Target, the sulfurtransferase complex subunit TusB from Corallincola: MKPLIILSEPLPAATATSLPSDSTLLLRAEACLMLHQPDQYAWLTQHSGECLVLADDATARGVRSGSQDFHLITMDEMVDLTLTHQPVISW

Starting design, an 83-residue minibinder: GKIREEKFEIEGIEVNIRLEELENDEADPTVIYRKGDVILKQNFVPHNFEKNKDFFEELVDLQAKKIKKMSKEKIIKLMKESQ

The predicted pose of the binder on its target:
Amino acid sequence: MKPLIILSEPLPAATATSLPSDSTLLLRAEACLMLHQPDQYAWLTQHSGECLVLADDATARGVRSGSQDFHLITMDEMVDLTLTHQPVISW
Amino acid sequence: GKIREEKFEIEGIEVNIRLEELENDEADPTVIYRKGDVILKQNFVPHNFEKNKDFFEELVDLQAKKIKKMSKEKIIKLMKESQ
């Protein structure tokens, strides 16, 4: 199973180098704010695994669903990921 | 410190869903499937538990609801894929 990494705060590029390259990323809470600063967090588009965003958290922080660089998912879909990924790590 | 735990059975498969609060603002949400001597344990390693407590509690509640609707065949498939 692929790793699932749940990010709840912005993650600097230097720390992002320690992420498994094949991991699925899920942005929630304050981590969604990284999408407002694409130059500072360009590492997100360079990550080879799937990058997903919790839709309700993104909407609450003014992130629009029109970007083609990430996929918005529901809490229900995120729960499904936690049952099909191993390990699941929340930073 | 154990916070909450739910145990049930699906067609001969024992399921244990737990959220255990640990020291140092950590927790151990765990899903354990057991059929005889075969065990699948899915680990979840959260940091900053108190700040995210509502999220993890909702997560565990929704996991329980989804697992209760799973077929025996789906659970066996998960147990095989974890080997």

The site on TusB combined a strand (Val88 to Trp91), a helix (Met75 to Thr84) and the loop between them. The binder's fourth strand paired with the target strand through backbone hydrogen bonds from Asn43, Val45 and His47. Its first helix laid Phe55, Leu59 and Leu62 against the target helix, flanked by salt bridges from Lys51 to target Glu9 and from Lys66 to target Asp76 and Asp80. Every structure and change in binding described here was computed, and none was checked by measurement.

## Mutant 1: Q42T

With Q42T, the binder's predicted affinity held steady. Gln42, on the pairing strand, had packed against target Leu83 and hydrogen-bonded to its backbone. The shorter threonine did neither and only grazed target Gln86, so the glutamine's contacts apparently contributed little. The starting design remained the running best.

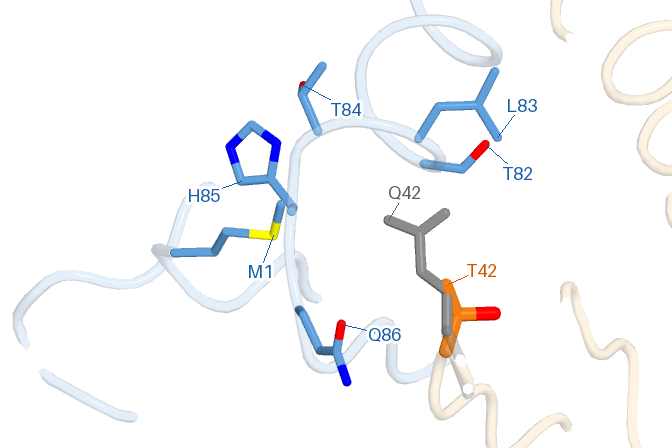
Q42T near target Leu83, His85 and Gln86, with the old side chain in gray, the new one in orange and target residues in blue. Each close-up shows one of several predicted models, with close polar atoms joined by dashes; the text goes by what most predictions agree on, which may be fewer bonds.

## Mutant 2: H47L/F55K

The modelled interaction between the target and the H47L/F55K mutant suffered badly. His47 had made a backbone hydrogen bond to target Ser90, and Phe55 had packed against target Arg28, Met75 and Met78. The mutant could not be placed reliably, so its contacts were unknown. Putting a positive charge beside an arginine and the methionines was a plausible cause, but H47L could have shared the blame. Both edits were dropped.

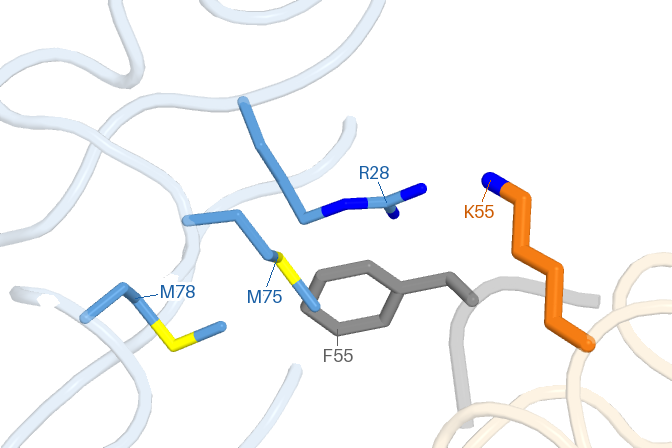
F55K beside target Arg28, Met75 and Met78, with the mutant overlaid on the earlier design's pose.

## Mutant 3: N43S/N52E

N43S/N52E left predicted binding essentially unchanged. On the binder's helix, Glu52 turned the hydrogen bond between Asn52 and target Arg28 into a salt bridge. On the strand, Ser43 lost the backbone pairing that Asn43 had with target Val88. A gain may have cancelled a loss, or neither may have mattered much. The pair was not kept.

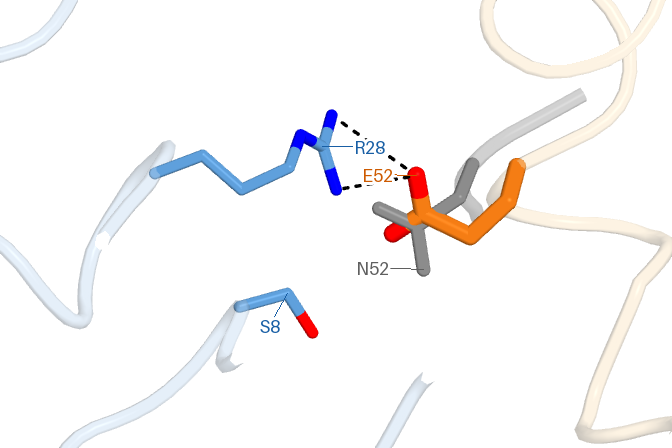
N52E with target Ser8 and Arg28.

## Mutant 4: V45R

V45R seemed to leave computed affinity intact. Val45 had been hydrogen-bonded through its backbone to target Val88 and Ser90, whereas Arg45 only brushed Ser90, and binder Phe44 also came off that serine. The contacts did not explain why the looser pairing cost so little. The running best stayed the same.

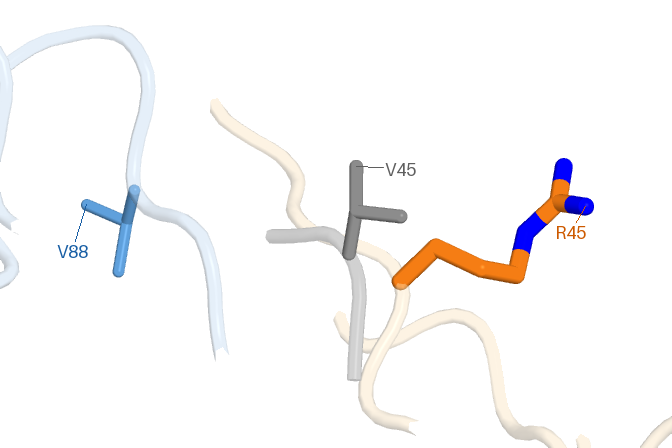
V45R next to target Val88.

## Mutant 5: Q42K/V45E

When Q42K/V45E was applied, binding was expected to persist at about the same level. Lys42 still packed on target Leu83 and now hydrogen-bonded to Gln86 and the backbone of His85, while binder Ser82 picked up target Met1. Glu45, however, lost the backbone bonds to target Val88 and Ser90. The two edits may have offset each other, though this mutant could not separate them. Neither was carried forward.

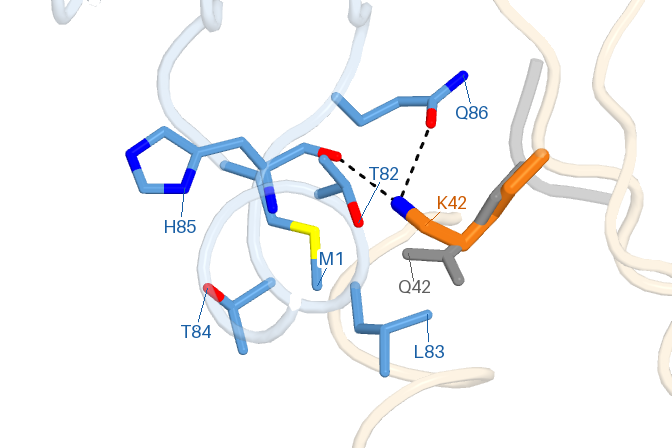
Q42K among target Thr82, Leu83, His85 and Gln86.

## Mutant 6: L59G

With L59G, predicted affinity fell. Leu59, on the binder's helix, had packed against target Val79 and Thr82. Glycine made only glancing contact with the target helix, and binder Gln63 stopped packing on target Leu83. Removing the side chain probably left a gap between the helices, and glycine also tends to destabilize a helix. Leu59 was retained.

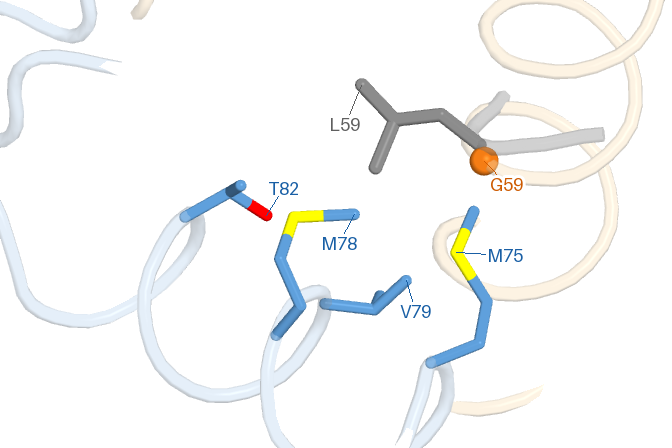
L59G facing target Met75, Met78, Val79 and Thr82.

## Mutant 7: V45I/P46F

The modelled interaction between the target and the V45I/P46F mutant benefited. Ile45 kept the backbone bonds to target Val88 and Ser90 and added packing on Ile89. Phe46 packed on Ser90, which Pro46 had hardly reached. Nearby, binder His47 also settled against Ser90, and Phe44 traded that contact for target Thr82.

Larger hydrophobic side chains probably covered the target strand better, and replacing proline may have eased the binder strand's geometry. Neither edit was tested alone, and together they became the running best.

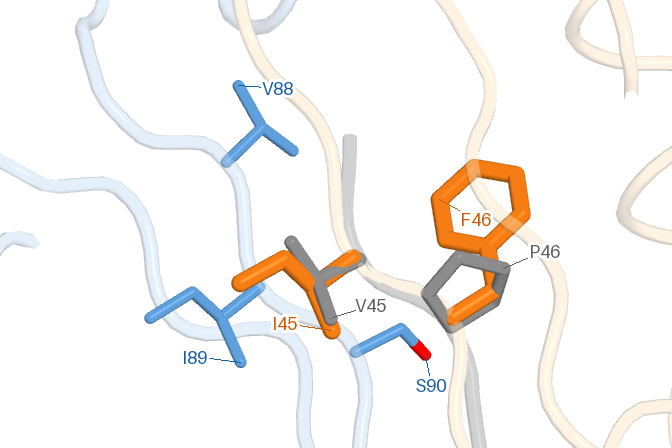
V45I/P46F along target Val88, Ile89 and Ser90.

## Mutant 8: I45F/E57F

I45F/E57F strengthened predicted binding. Phe45 preserved the strand pairing and the packing on target Ile89, and its ring also reached target Pro87, a good partner for an aromatic face. Binder Gln42 gained a hydrogen bond to the backbone of target His85. Position 57, on the binder's helix, had no lasting target contact as either residue. That made Phe45 the likelier contributor, although an indirect effect of Phe57 could not be excluded. Both edits entered the running best.

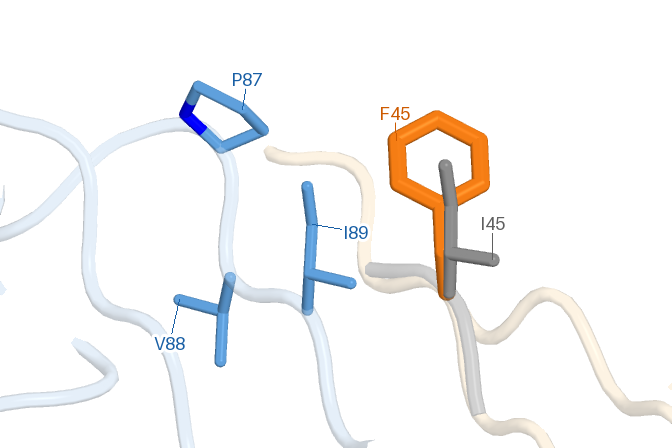
I45F beside target Pro87, Val88 and Ile89.

## Mutant 9: F44L/F55Y

F44L/F55Y seemed to diminish computed affinity. The smaller Leu44 held on to target Val88 but lost Thr82, while Tyr55 touched the same target residues as Phe55 had: Arg28, Met75 and Met78. Binder Gln42 also lost its packing on target Leu83 and its bond to the His85 backbone. Either thinner packing at 44 or the new hydroxyl at 55 could have been responsible, and the pair was discarded.

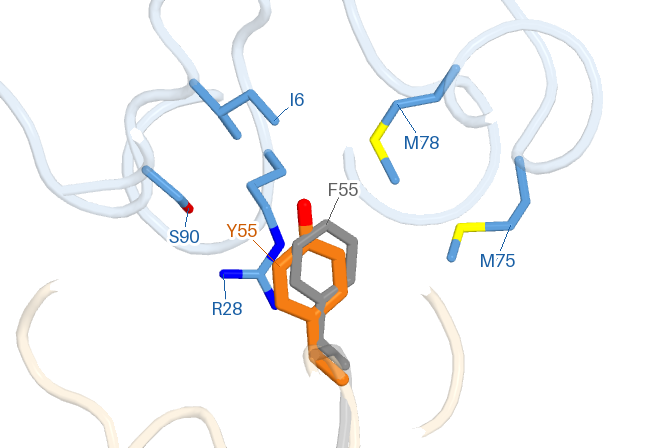
F55Y among target Ile6, Arg28, Met75, Met78 and Ser90.

## Mutant 10: F45Y/E58Q

When F45Y/E58Q was applied, binding was expected to stay much as it was. Tyr45 reproduced the strand pairing and the packing on target Pro87 and Ile89. On the binder's helix, Gln58 leaned on target Met75 just as Glu58 had, a contact with no obvious need for a charge. The running best did not change.

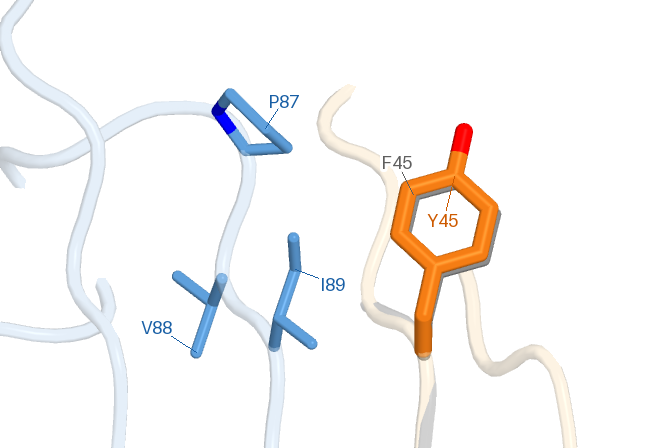
F45Y, from the double mutant, with target Pro87, Val88 and Ile89.

## Mutant 11: F45Y

With F45Y alone, predicted affinity held steady. The ring again lay on target Pro87 and Ile89, with the backbone bonds intact. The position evidently had room for a hydroxyl but gained nothing from it, and comparison with the previous mutant suggested that E58Q was neutral too. Phe45 stayed.

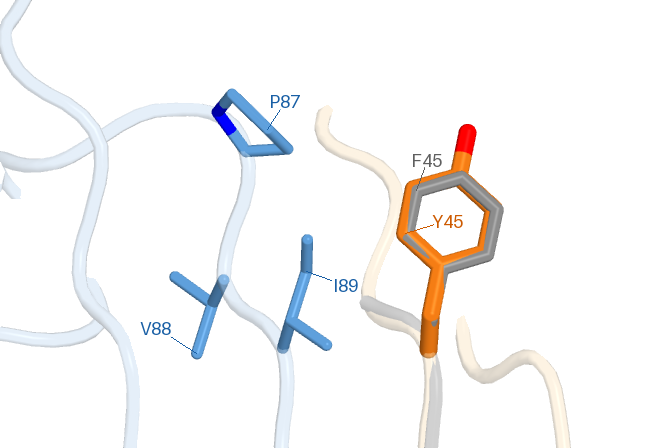
F45Y on its own, with target Pro87, Val88 and Ile89.

## Mutant 12: F55Y

The modelled interaction between the target and the F55Y mutant suffered. Tyr55 still packed on target Arg28, Met75 and Met78, and the only contact lost was from binder Gln42 to the target His85 backbone. One reading was that the hydroxyl sat in a largely nonpolar spot without a hydrogen-bond partner, which would also fit the result with lysine in mutant 2. This edit could have accounted for the decline in mutant 9, leaving the effect of F44L unresolved. Phe55 was retained.

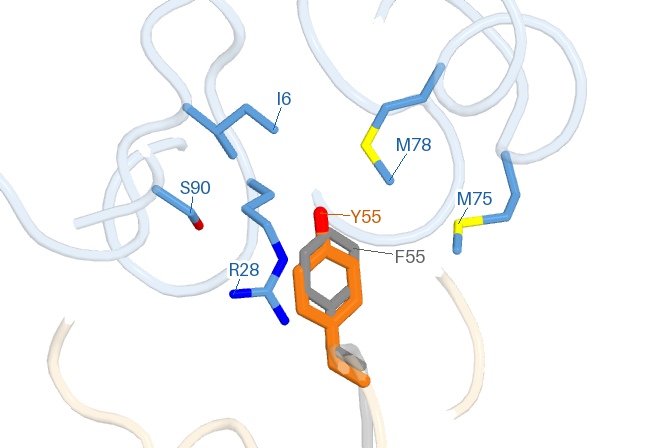
F55Y on its own, among target Ile6, Arg28, Met75, Met78 and Ser90.

## Mutant 13: F56W

F56W weakened predicted binding. Phe56, on the binder's helix, had packed on target Ser90, and tryptophan reached Ile6 as well. Binder Phe55 gained target Leu54, and Leu59 gained target Met75, but Gln42 lost its packing on target Leu83 and its bond to the His85 backbone. The bulkier ring may have shifted the binder, adding contacts locally while worsening the overall fit. The edit was dropped.

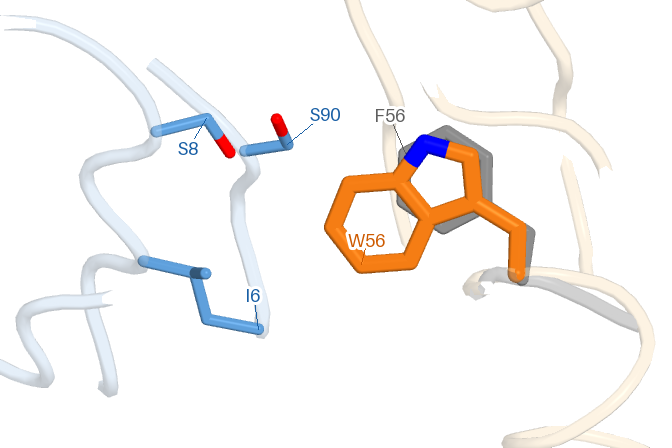
F56W near target Ile6, Ser8 and Ser90.

## Mutant 14: K41R

K41R seemed to leave computed affinity intact. Lysine and arginine carry the same charge, and at this strand position both only skimmed target Gln86. The bond from binder Gln42 to the target His85 backbone disappeared here too, which suggested that its loss alone did not explain the earlier declines. Lys41 stayed.

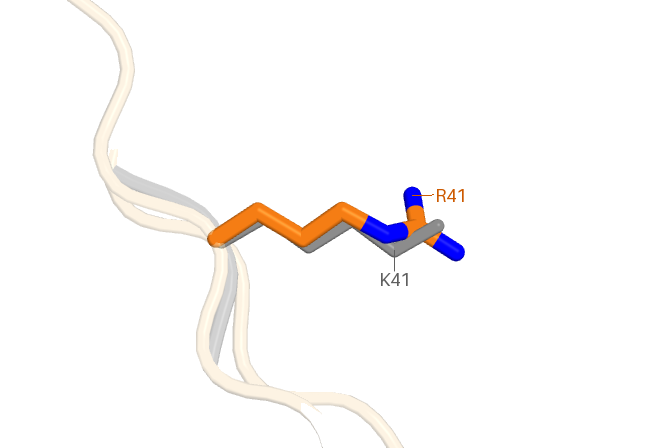
K41R, with no target residue near enough to be drawn.

## Mutant 15: Q42K

When Q42K was applied alone, binding was expected to strengthen greatly. Gln42 had packed on target Leu83 and hydrogen-bonded to the backbone of Leu83 and His85. Lys42 gave up the packing, kept those bonds and added others to Gln86 and the backbone of Thr82. The target helix ended here, and the exposed carbonyls at a helix's C-terminal end suit a positive amine on a long side chain, so the lysine probably acted as a cap.

The surrounding contacts shifted too. Binder Asn43 gained packing on target Gln86, Phe55 reached Ile6, and Gln63 bonded to the Thr82 backbone. Packing was lost between binder Phe44 and target Thr82, Phe45 and Pro87, and His47 and Ser90. The same lysine had brought no net gain in mutant 5, perhaps because Glu45 loosened the strand pairing or because the edits from mutants 7 and 8 were absent. Q42K joined the running best.

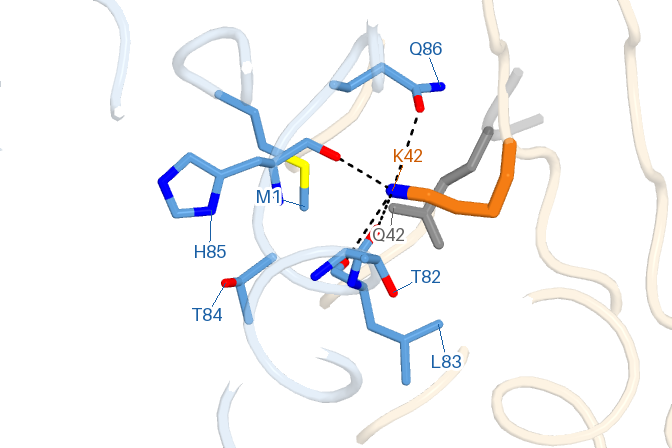
Q42K on its own, among target Thr82, Leu83, His85 and Gln86.

## Mutant 16: F45Y/N52F

With F45Y/N52F, predicted affinity held steady. Tyr45 kept the strand pairing and packed on target Ile89. Asn52 by now only brushed target Ser8, Arg28, Ser90 and Trp91, and Phe52 replaced this with packing on Ser8 and Glu9. A ring against such polar residues presumably offered little. Neither edit was kept.

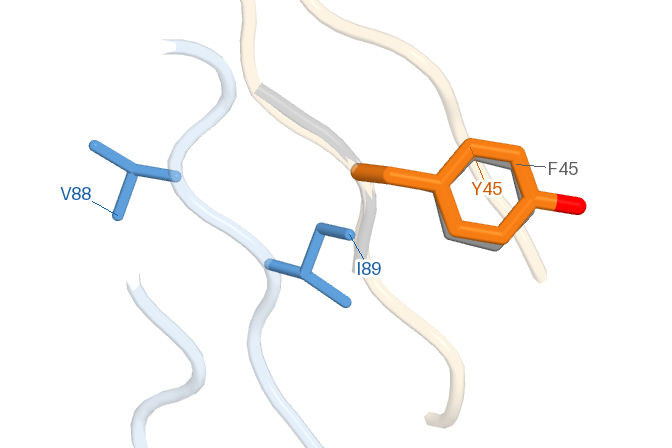
F45Y beside target Val88 and Ile89.

## The final design and what TusB wants

The best design overall was mutant 15, which carried Q42K/V45F/P46F/E57F relative to the start. It was predicted to bind far better than the starting design, and its interface was modelled with confidence.

Final sequence: GKIREEKFEIEGIEVNIRLEELENDEADPTVIYRKGDVILKKNFFFHNFEKNKDFFFELVDLQAKKIKKMSKEKIIKLMKESQ

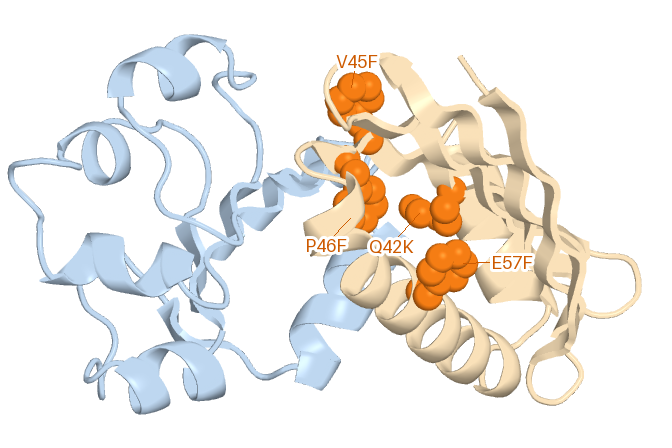
The final complex, with the target in pale blue, the binder in pale orange and the side chains that differ from the start as orange spheres.

The predictions favored a binder strand paired with target Val88 and Ser90 through the backbone of positions 43, 45 and 47. The clearest single gain came from lysine at 42, reaching the target backbone at Thr82, Leu83 and His85 once that strand carried large hydrophobic residues. Position 45 did equally well with phenylalanine or tyrosine, and phenylalanine at 46 covered target Ser90, although the gains at both positions came in paired edits. Phe44 sat on target Val88, while Phe57 had no evident interface role.

On the binder's helix, the predictions favored phenylalanine at 55 against target Ile6, Arg28 and Met78, phenylalanine over tryptophan at 56, and leucine over glycine at 59. Leu62, Gln63 and the salt bridges from Lys51 and Lys66 persisted but were never varied, and positions 41, 52 and 58 looked tolerant of the edits tried. The changes to avoid were a hydroxyl or probably a charge at 55, extra bulk at 56 and removal of the side chain at 59. Charged residues at 45 loosened the modelled strand pairing and brought no predicted gain.